# Designing an antibody Fv against a YokE-like PH domain

The target is a YokE-like PH domain-containing protein from an Oscillospiraceae bacterium.

Target sequence: MMTFKKYCEENNLDQNKALEIVVSSDEGVLATRGAFTGYFAEITDTSMICTNDKLGIRKELPFADFNAAEFAISNGYLWIKCVVNGKFFAFNTTRKAWGAPAGKLLIQKISEKITIENMKDHEHYMGKWFFIYMWK

Starting Fv, numbered sequentially along each chain: VH: QVQLQQSGPELVKPGVSVKISCKASGYTFTDYGIYWVKQRPGQGLEWIGWILSYKDREKYNEKFKGKATLTADTSSSTASMQLSSLTSEDSAVYFCARLTPSGMSYWGQGTSVTVSS VL: DIVLTQSPASLAVSLGQRATISCRASESLADSFFVLLNWYQQKPGQPPKLLIYRATNLQSGIPARFSGSGSRTDFTLTINPVEADDVATYYCQQILHPPFTFGSGTKLEIK

Modelled complex:
Amino acid sequence: MMTFKKYCEENNLDQNKALEIVVSSDEGVLATRGAFTGYFAEITDTSMICTNDKLGIRKELPFADFNAAEFAISNGYLWIKCVVNGKFFAFNTTRKAWGAPAGKLLIQKISEKITIENMKDHEHYMGKWFFIYMWK
Amino acid sequence: QVQLQQSGPELVKPGVSVKISCKASGYTFTDYGIYWVKQRPGQGLEWIGWILSYKDREKYNEKFKGKATLTADTSSSTASMQLSSLTSEDSAVYFCARLTPSGMSYWGQGTSVTVSS
Amino acid sequence: DIVLTQSPASLAVSLGQRATISCRASESLADSFFVLLNWYQQKPGQPPKLLIYRATNLQSGIPARFSGSGSRTDFTLTINPVEADDVATYYCQQILHPPFTFGSGTKLEIK
């Protein structure tokens, strides 16, 4: 089992500009269970680039295309729920990773385009309700 | 709109190599890996591997390492698979497909490879 | 490797009746949020066609008479009512762990 740190070293990823994530969308859905699952974000000057290295899927989300974003908390995870070019996405990572350089950079880059709102309605089933809402 | 067009059928002798191509159109080629699947006559489906043109990422079914080599050319939006040291067990239809988180939604038409002695 | 066992290997169903196809996984296909099992239809001379993704979700353009159910290790594809166009072989596939394996297939015929 490879750590995200080791993965970054072997793949020439700058760990200050990359973070392991969970993504929920109609185009990319996998969850992290405490070990690296091959899903991560790279933060460039213009885009969040999401890669699922297990399934071979990449999605570029230009920061200019973010229409709305909102923080949410579910089961101890901090999520960003967002609309990017009319499509719904949600991301989370660990609290430690949100506080690390890459997590701060991601929040900063999104915040340069739009205000990230606080969640208006918090549910214990946020993940469950979130997925139902985002796909139905 | 999304299309995967594979190269034509191959009739080859044992011991040679063959290269099958898969030309993609209708989407951003670097966003989705191209999956390769083998189907022998009257048999089920076997995943061979995938290749993602972005940063030349690839993954193989261990069973096919040494048999299959996957490549991708971003400029032509074409993925290719080379099958080496062919035997009769390599006689099959080979499909390319694009996987999304929703599954393998787009498939090429298939390329028949027949290895005859 | 995750083994997917389909049953039956073939079945014959009258037009207008219900067909039920089973897929059993050698280990749970659930991750934190989803069950990573897909269903495909394949007609002779054609590539597979995606019907159901993540066990229960109907792919765009697939008739509502197709449905998927199940959890963890036991999954079912249901076709109700069966129509003549449904003569095909059906495969399940898991995308939880590479190698991404397929079930052995179930051939549906009209009797």
């Amino acid at each position: 089992m490879m750590t995200f740190k080791k993965y970054c070293e072997e793949n020439n990823l700058d760990q200050n500009k990359a973070l392991e994530i969970v993504v929920s969308s109609d185009e990319g859905v996998l969850a992290t269970r405490g070990a690296f699952t091959g899903y991560f974000a790279e933060i460039t000057d213009t885009s969040m680039i999401c890669t699922n290295d297990k399934l071979g899927i990449r999605k570029e989300l230009p920061f200019a295309d973010f229409n709305a974003a909102e923080f949410a908390i579910s089961n101890g995870y901090l999520w960003i729920k967002c609309v990017v070019n009319g499509k719904f996405f949600a991301f989370n990572t660990t609290r430690k990773a949100w506080g690390a350089p890459a997590g701060k950079l991601l929040i900063q880059k999104i915040s340069e385009k739009i205000t990230i709102e606080n969640m208006k309605d918090h549910e214990h089933y946020m993940g469950k309700w979130f997925f139902i809402y985002m796909w139905k | 709109q999304v299309q995967l067009q594979q190269s034509g059928p191959e009739l080859v002798k044992p011991g040679v190599s063959v290269k099958i191509s898969c030309k993609a159109s209708g989407y951003t080629f670097t966003d989705y890996g191209i999956y390769w699947v083998k189907q022998r006559p009257g048999q089920g489906l076997e995943w061979i591997g995938w290749i993602l043109s972005y940063k030349d990422r690839e993954k193989y079914n261990e069973k096919f390492k040494g048999k299959a080599t996957l490549t991708a050319d971003t400029s032509s939006s074409t993925a290719s698979m080379q099958l080496s040291s062919l035997t009769s067990e390599d006689s099959a239809v080979y499909f390319c497909a694009r996987l999304t988180p929703s599954g393998m939604s787009y498939w090429g038409q298939g390329t028949s490879v027949t290895v005859s002695s | 490797d995750i083994v997917l066992t389909q049953s039956p290997a073939s079945l014959a169903v009258s037009l207008g009746q219900r067909a039920t196809i089973s897929c059993r996984a050698s280990e749970s296909l659930a991750d934190s949020f989803f069950v990573l099992l897909n269903w495909y239809q394949q007609k002779p001379g054609q590539p597979p066609k995606l019907l159901i993704y993540r066990a229960t979700n109907l792919q765009s353009g697939i008739p509502a008479r197709f449905s998927g159910s199940g959890s963890r290790t036991d999954f079912t594809l249901t076709i109700n009512p069966v129509e003549a166009d449904d003569v095909a072989t059906y495969y399940c596939q898991q995308i939880l762990h590479p190698p991404f394996t397929f079930g052995s297939g179930t051939k549906l015929e009209i009797k």

All structures and binding effects described here are computed predictions, not laboratory measurements.

## Variant 1

Q: In which direction do VH R57N and VH L99Y together shift affinity?

A: Sharply downward, by prediction, so the starting design remains the parent. In CDR-H2, VH R57 forms a salt bridge with target D53 and a hydrogen bond with N11. In CDR-H3, VH L99 rests against target L55 and I57. The variant has no reliable pose, but asparagine lacks arginine's charge and reach, and tyrosine may crowd the hydrophobic contact.

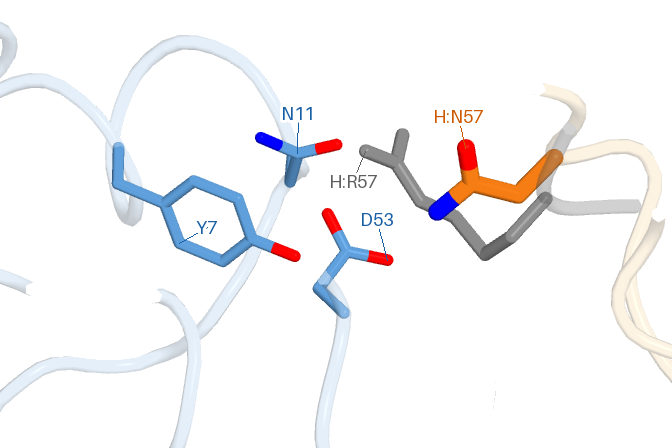
VH R57N overlaid on the parent's pose near target Y7, N11 and D53, with the old side chain gray, the new one orange and target residues blue. Throughout, dashed lines are the polar contacts of just the one model drawn; only those that persist from model to model count as bonds in the text.

## Variant 2

Q: Do VL R54Q and VL F100D weaken or strengthen binding?

A: They greatly weaken predicted binding, and the model cannot place the variant with confidence. VL F100 in CDR-L3 lies against target K54 and L55, so aspartate may put a charge where a nonpolar surface is needed. VL R54 in CDR-L2 has no consistent target contact, though that does not rule out a role.

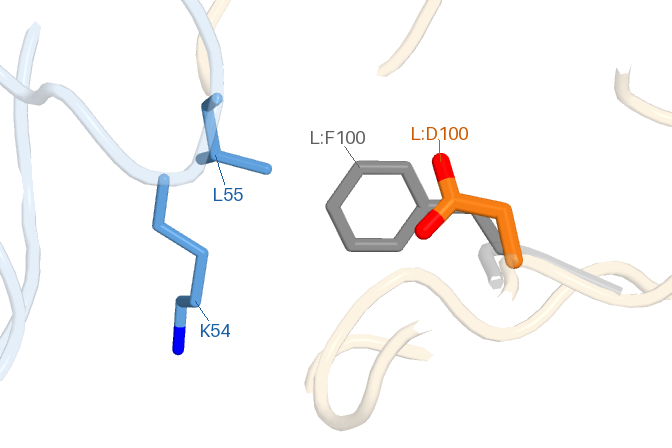
VL F100D overlaid on the parent's pose beside target K54 and L55.

## Variant 3

Q: Would VH K55N with VH T100F make the binder better?

A: Probably not; it looks far worse in prediction, with no dependable pose. VH K55 in CDR-H2 pairs with target E42, a salt bridge that neutral asparagine cannot make. VH T100 in CDR-H3 only grazes target I57, and there may be no room for a ring. Either replacement could be responsible.

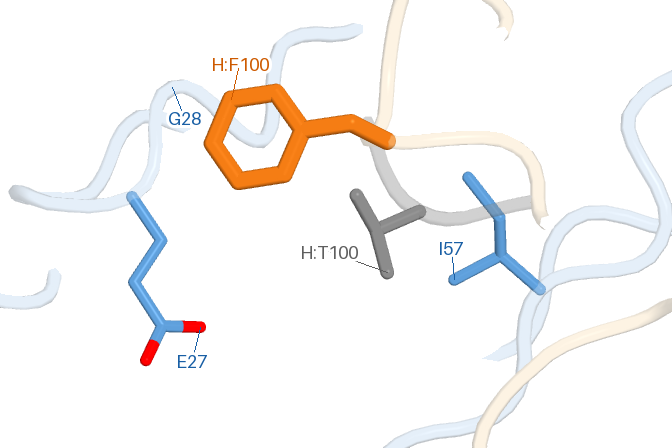
VH T100F near target E27, G28 and I57.

## Variant 4

Q: Is combining VH Y54I and VL L96F bad news for binding?

A: Yes, the prediction is very bad news, and the binding mode becomes uncertain. VH Y54 in CDR-H2 hydrogen-bonds to target E42 while leaning on I49 and R58; isoleucine has neither its hydroxyl nor its flat ring. VL L96 in CDR-L3 bonds to target K54 through its backbone, which phenylalanine could in principle still do.

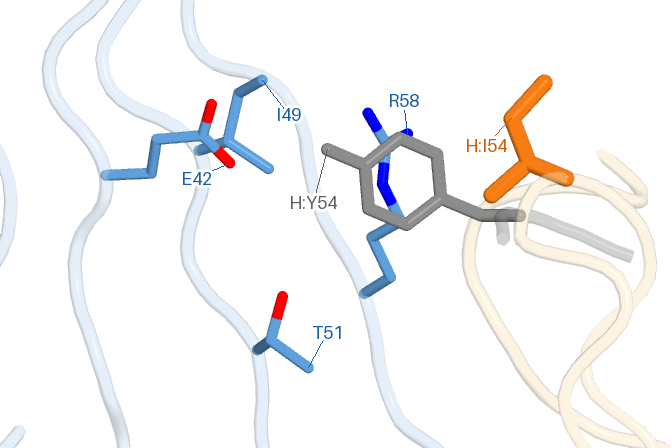
VH Y54I among target E42, I49, T51 and R58.

## Variant 5

Q: If VH G33D and VL S32T were adopted, would they be worth keeping?

A: No, predicted binding declines steeply, and no convincing pose emerges. VH G33 in CDR-H1 forms a backbone-to-backbone hydrogen bond with target G56, an approach that may be too close to admit aspartate. VL S32 in CDR-L1 merely brushes target A31 and R33, so threonine seems the milder change.

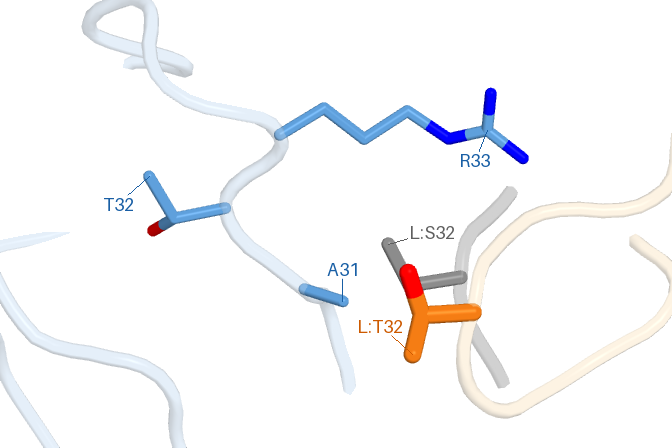
VL S32T overlaid on the parent's pose near target A31, T32 and R33.

## Variant 6

Q: Which way does VL L96E move affinity for the target?

A: Upward; predicted affinity rises, and this variant becomes the parent. The backbone hydrogen bond to target K54 survives, and the pose shifts. An acidic side chain near that lysine may be electrostatically favorable, but no salt bridge appears, so the contacts alone do not explain the gain.

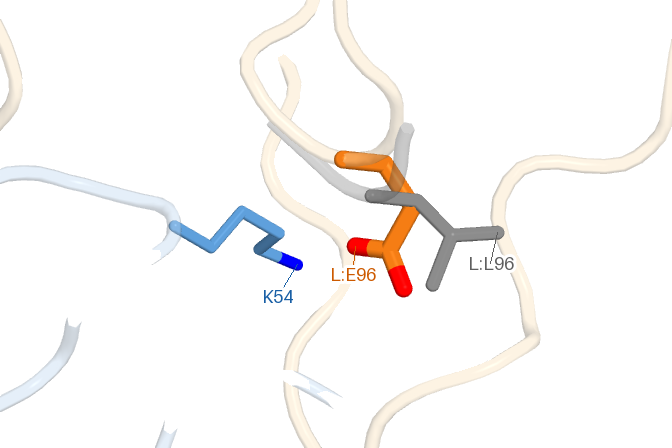
VL L96E beside target K54.

## Variant 7

Q: Does VH Y54S weaken or strengthen binding?

A: It weakens predicted binding, so the parent stays. Serine loses the hydrogen bond to target E42 and the contact with I49, and scarcely reaches R58. As the pose shifts, VH D31 trades its salt bridge with target R58 for one with target K59, and VH K59 leaves target K54. A hydroxyl apparently needs tyrosine's ring and reach to be useful here.

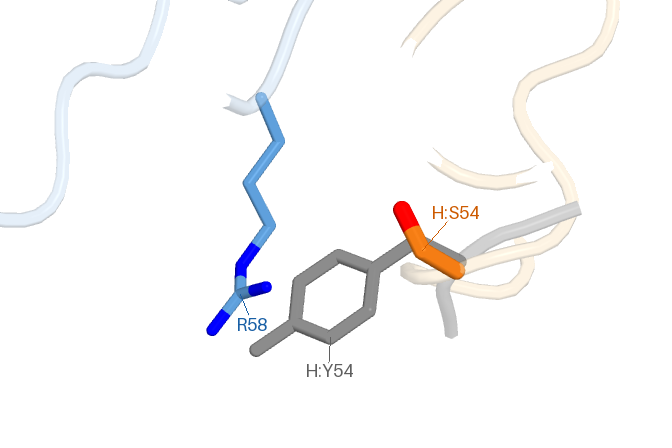
VH Y54S near target R58, with the parent overlaid on the new pose.

## Variant 8

Q: Would VH K55R with VL F34Y improve the binder?

A: Probably, yes; predicted binding improves, and both pass into the new parent. VH R55 keeps the salt bridge with target E42, adds a hydrogen bond to the N11 backbone and lies against L13. Arginine's broad guanidinium group is well suited to serving several partners. In CDR-L1, VL F34 skims target G28, and tyrosine skims I132 as well. The contacts point toward arginine, but neither replacement is tested alone.

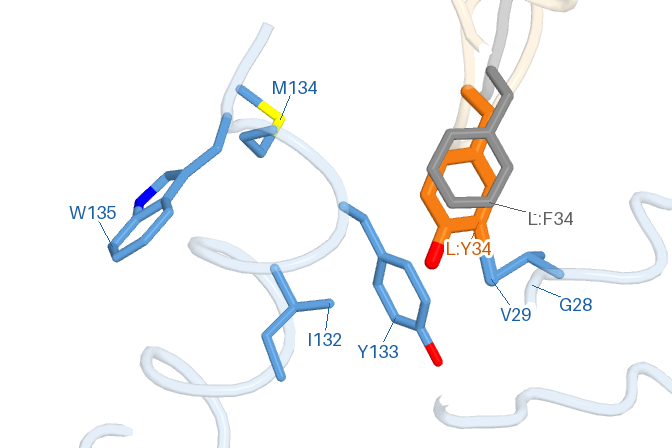
VL F34Y near target G28, V29 and I132 through W135.

## Variant 9

Q: Are VH G33I and VH R57V bad news for binding?

A: Yes, predicted binding falls heavily, leaving no trustworthy pose. Branched isoleucine may obstruct the close backbone approach to target G56, while valine cannot reproduce arginine's bonds to target D53 and N11. Both positions have figured in earlier losses, though always alongside another replacement.

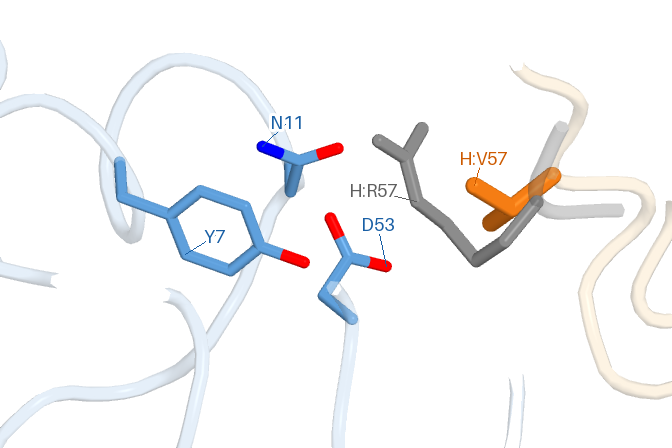
VH R57V overlaid on the parent's pose near target Y7, N11 and D53.

## Variant 10

Q: Would VH Y32V and VL F100L be worth keeping?

A: No, modelled binding declines greatly. VH Y32 in CDR-H1 sits against target I57, whereas valine gives up that contact and only grazes G56. Leucine at VL 100 still meets target L55 but no longer K54. Both replacements swap a ring for a smaller side chain, probably leaving the interface less well filled.

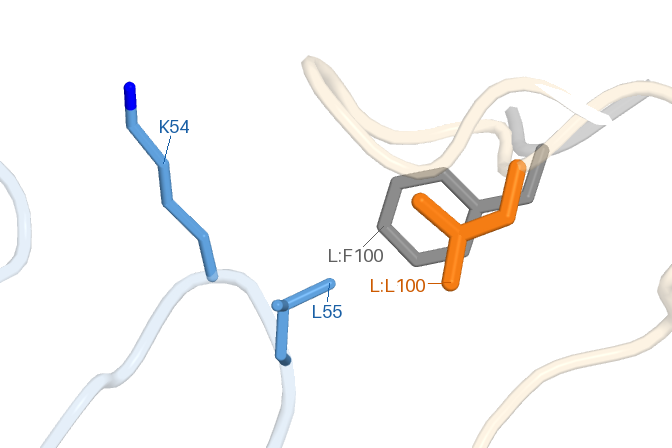
VL F100L beside target K54 and L55.

## Variant 11

Q: In which direction does VL R54F shift affinity?

A: Downward, and by a large predicted margin. Neither arginine nor phenylalanine holds a lasting contact with the target, so the contacts offer no explanation. Longer-range attraction or support of neighboring loops might be involved. This also cautions against blaming variant 2 entirely on VL F100D, since it too removes this arginine.

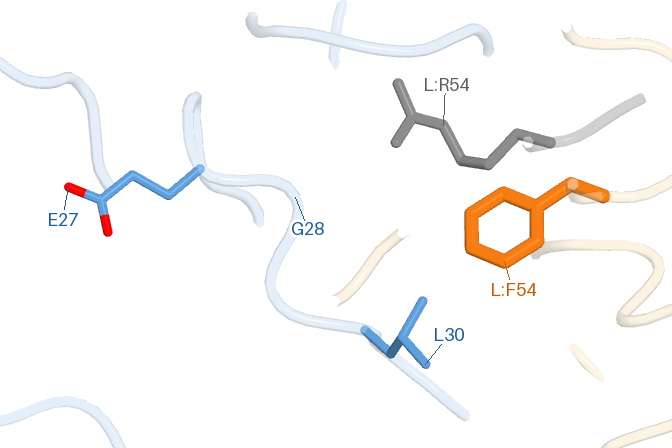
VL R54F near target E27, G28 and L30.

## Variant 12

Q: Do VH L99N and VL P98Y weaken or strengthen binding?

A: They weaken it in the model. Asparagine retains only faint contact with target L55 and I57. In CDR-L3, VL Y98 keeps proline's contact with target K54 and adds a hydrogen bond to its backbone. VL E96 gains a salt bridge with target K54 and VH T30 a hydrogen bond with target R58, while VH K59 loses touch with target K54. The lost hydrophobic packing may outweigh these polar gains.

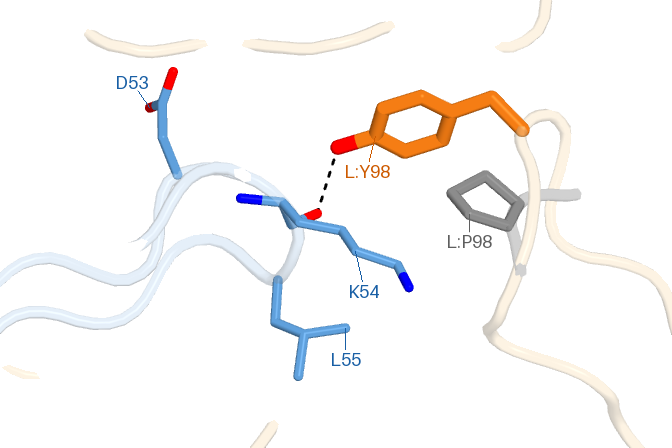
VL P98Y near target D53, K54 and L55.

## Variant 13

Q: Would VH G33E with VH L52R make the binder better?

A: Probably not; predicted binding is much worse, and the pose is unresolved. VH G33 and the CDR-H2 residue VH L52 both meet target G56, one through its backbone and the other through nonpolar contact. Long, charged side chains would plausibly be hard to bury against a glycine.

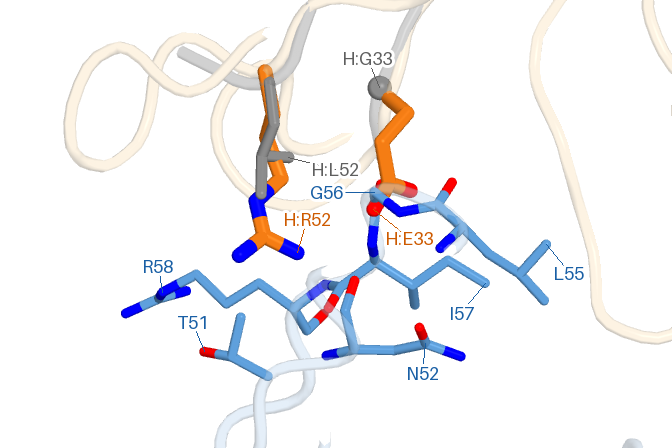
VH L52R and VH G33E overlaid on the parent's pose near target T51, N52 and L55 through R58.

## Variant 14

Q: Is pairing VH G33A with VH L52F bad news for binding?

A: No, the prediction is good news, and this becomes the parent. Alanine preserves the backbone bond to target G56 and adds close packing there. Phenylalanine extends leucine's contact from G56 along the strand to I57 and R58, although VL P98 and VL F100 lose contact with target K54. A methyl group and a flat ring seem to fit where charged or branched alternatives may not, but their separate contributions are unknown.

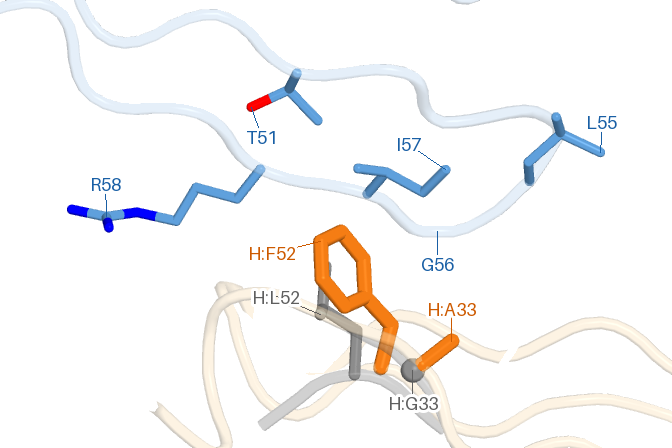
VH L52F and VH G33A near target T51 and L55 through R58.

## Variant 15

Q: If VH F52Y were adopted, would it be worth keeping?

A: No, predicted binding drops sharply. Tyrosine keeps the contacts with target G56, I57 and R58 and even adds hydrogen bonds to the I57 and R58 backbone. However, the pose shifts: VL P98 regains target K54, while VH P101 in CDR-H3 loses target W135. Accommodating the hydroxyl may cost more in overall fit than its bonds repay.

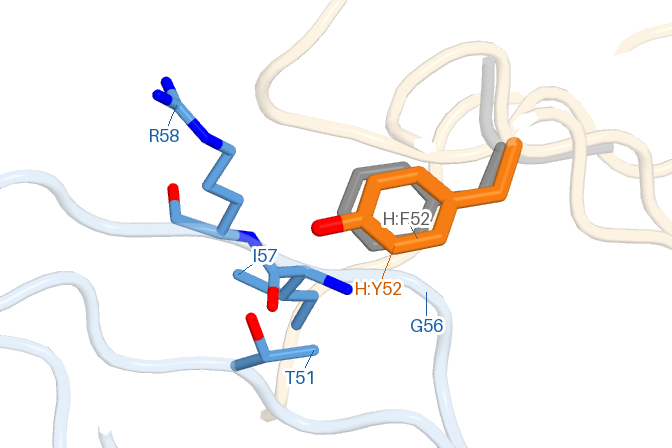
VH F52Y near target T51, G56, I57 and R58.

## Variant 16

Q: Which way do VL D31H and VL I95R move affinity?

A: Far downward, by prediction, with no credible pose, so the parent is kept. VL I95 in CDR-L3 nestles against target L55, where arginine would bring a charge into a hydrophobic cluster. VL D31 in CDR-L1 only brushes target S25, making histidine the less obvious suspect, though not an excluded one.

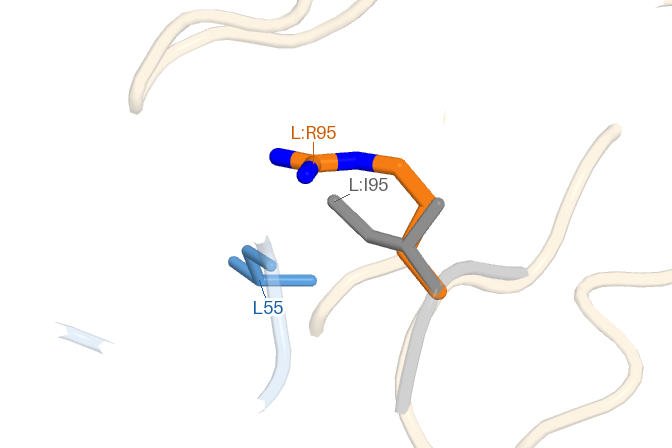
VL I95R overlaid on the parent's pose beside target L55.

## The final design

The best design is variant 14, carrying VH G33A, L52F and K55R with VL F34Y and L96E. Its predicted binding is far better than the starting design's, and its interface is modelled with confidence.

Final sequence: VH: QVQLQQSGPELVKPGVSVKISCKASGYTFTDYAIYWVKQRPGQGLEWIGWIFSYRDREKYNEKFKGKATLTADTSSSTASMQLSSLTSEDSAVYFCARLTPSGMSYWGQGTSVTVSS VL: DIVLTQSPASLAVSLGQRATISCRASESLADSFYVLLNWYQQKPGQPPKLLIYRATNLQSGIPARFSGSGSRTDFTLTINPVEADDVATYYCQQIEHPPFTFGSGTKLEIK

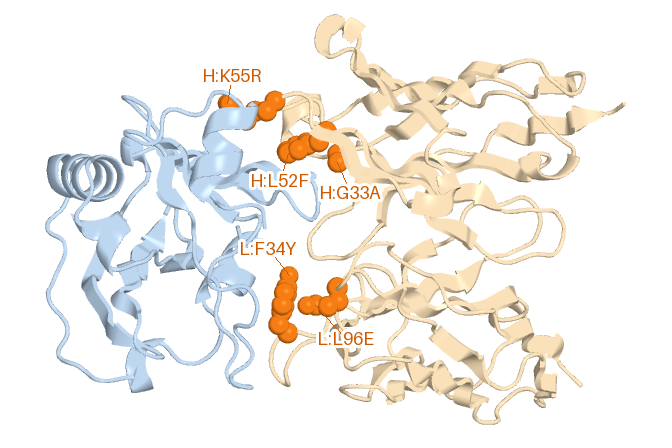
The final complex, with the target pale blue, the binder pale orange and side chains that differ from the start as orange spheres.

## What this target wants

The predictions favor a binder that grips the target's loop and strand from D53 to R58. VH D31 and A33 pair backbone to backbone with that strand, while VH Y35 and W50 bond to the loop's backbone. Target L55 suits the nonpolar company of VH L99, VL I95 and VL F100, and target I57 that of VH Y32 and P101. The favored combination over target G56 is a tiny side chain at VH 33 with phenylalanine at VH 52.

Around this core, the predictions favor complementary charges: VH D31 with target R58, VH R55 with target E42, and VH R57 with target D53. They also favor glutamate at VL 96 near target K54, and tyrosine at VH 54 to span target E42, I49 and R58.

The clearest things to avoid, each predicted to weaken binding on its own, are serine at VH 54, tyrosine at VH 52 and phenylalanine at VL 54. Paired replacements argue more tentatively against large or charged side chains at VH 33, charges beside target L55, smaller residues at VH 32 and VL 100, and removing the positive charges at VH 55 and 57. Throughout, the predictions favor close fit over extra hydrogen bonds that come at its expense.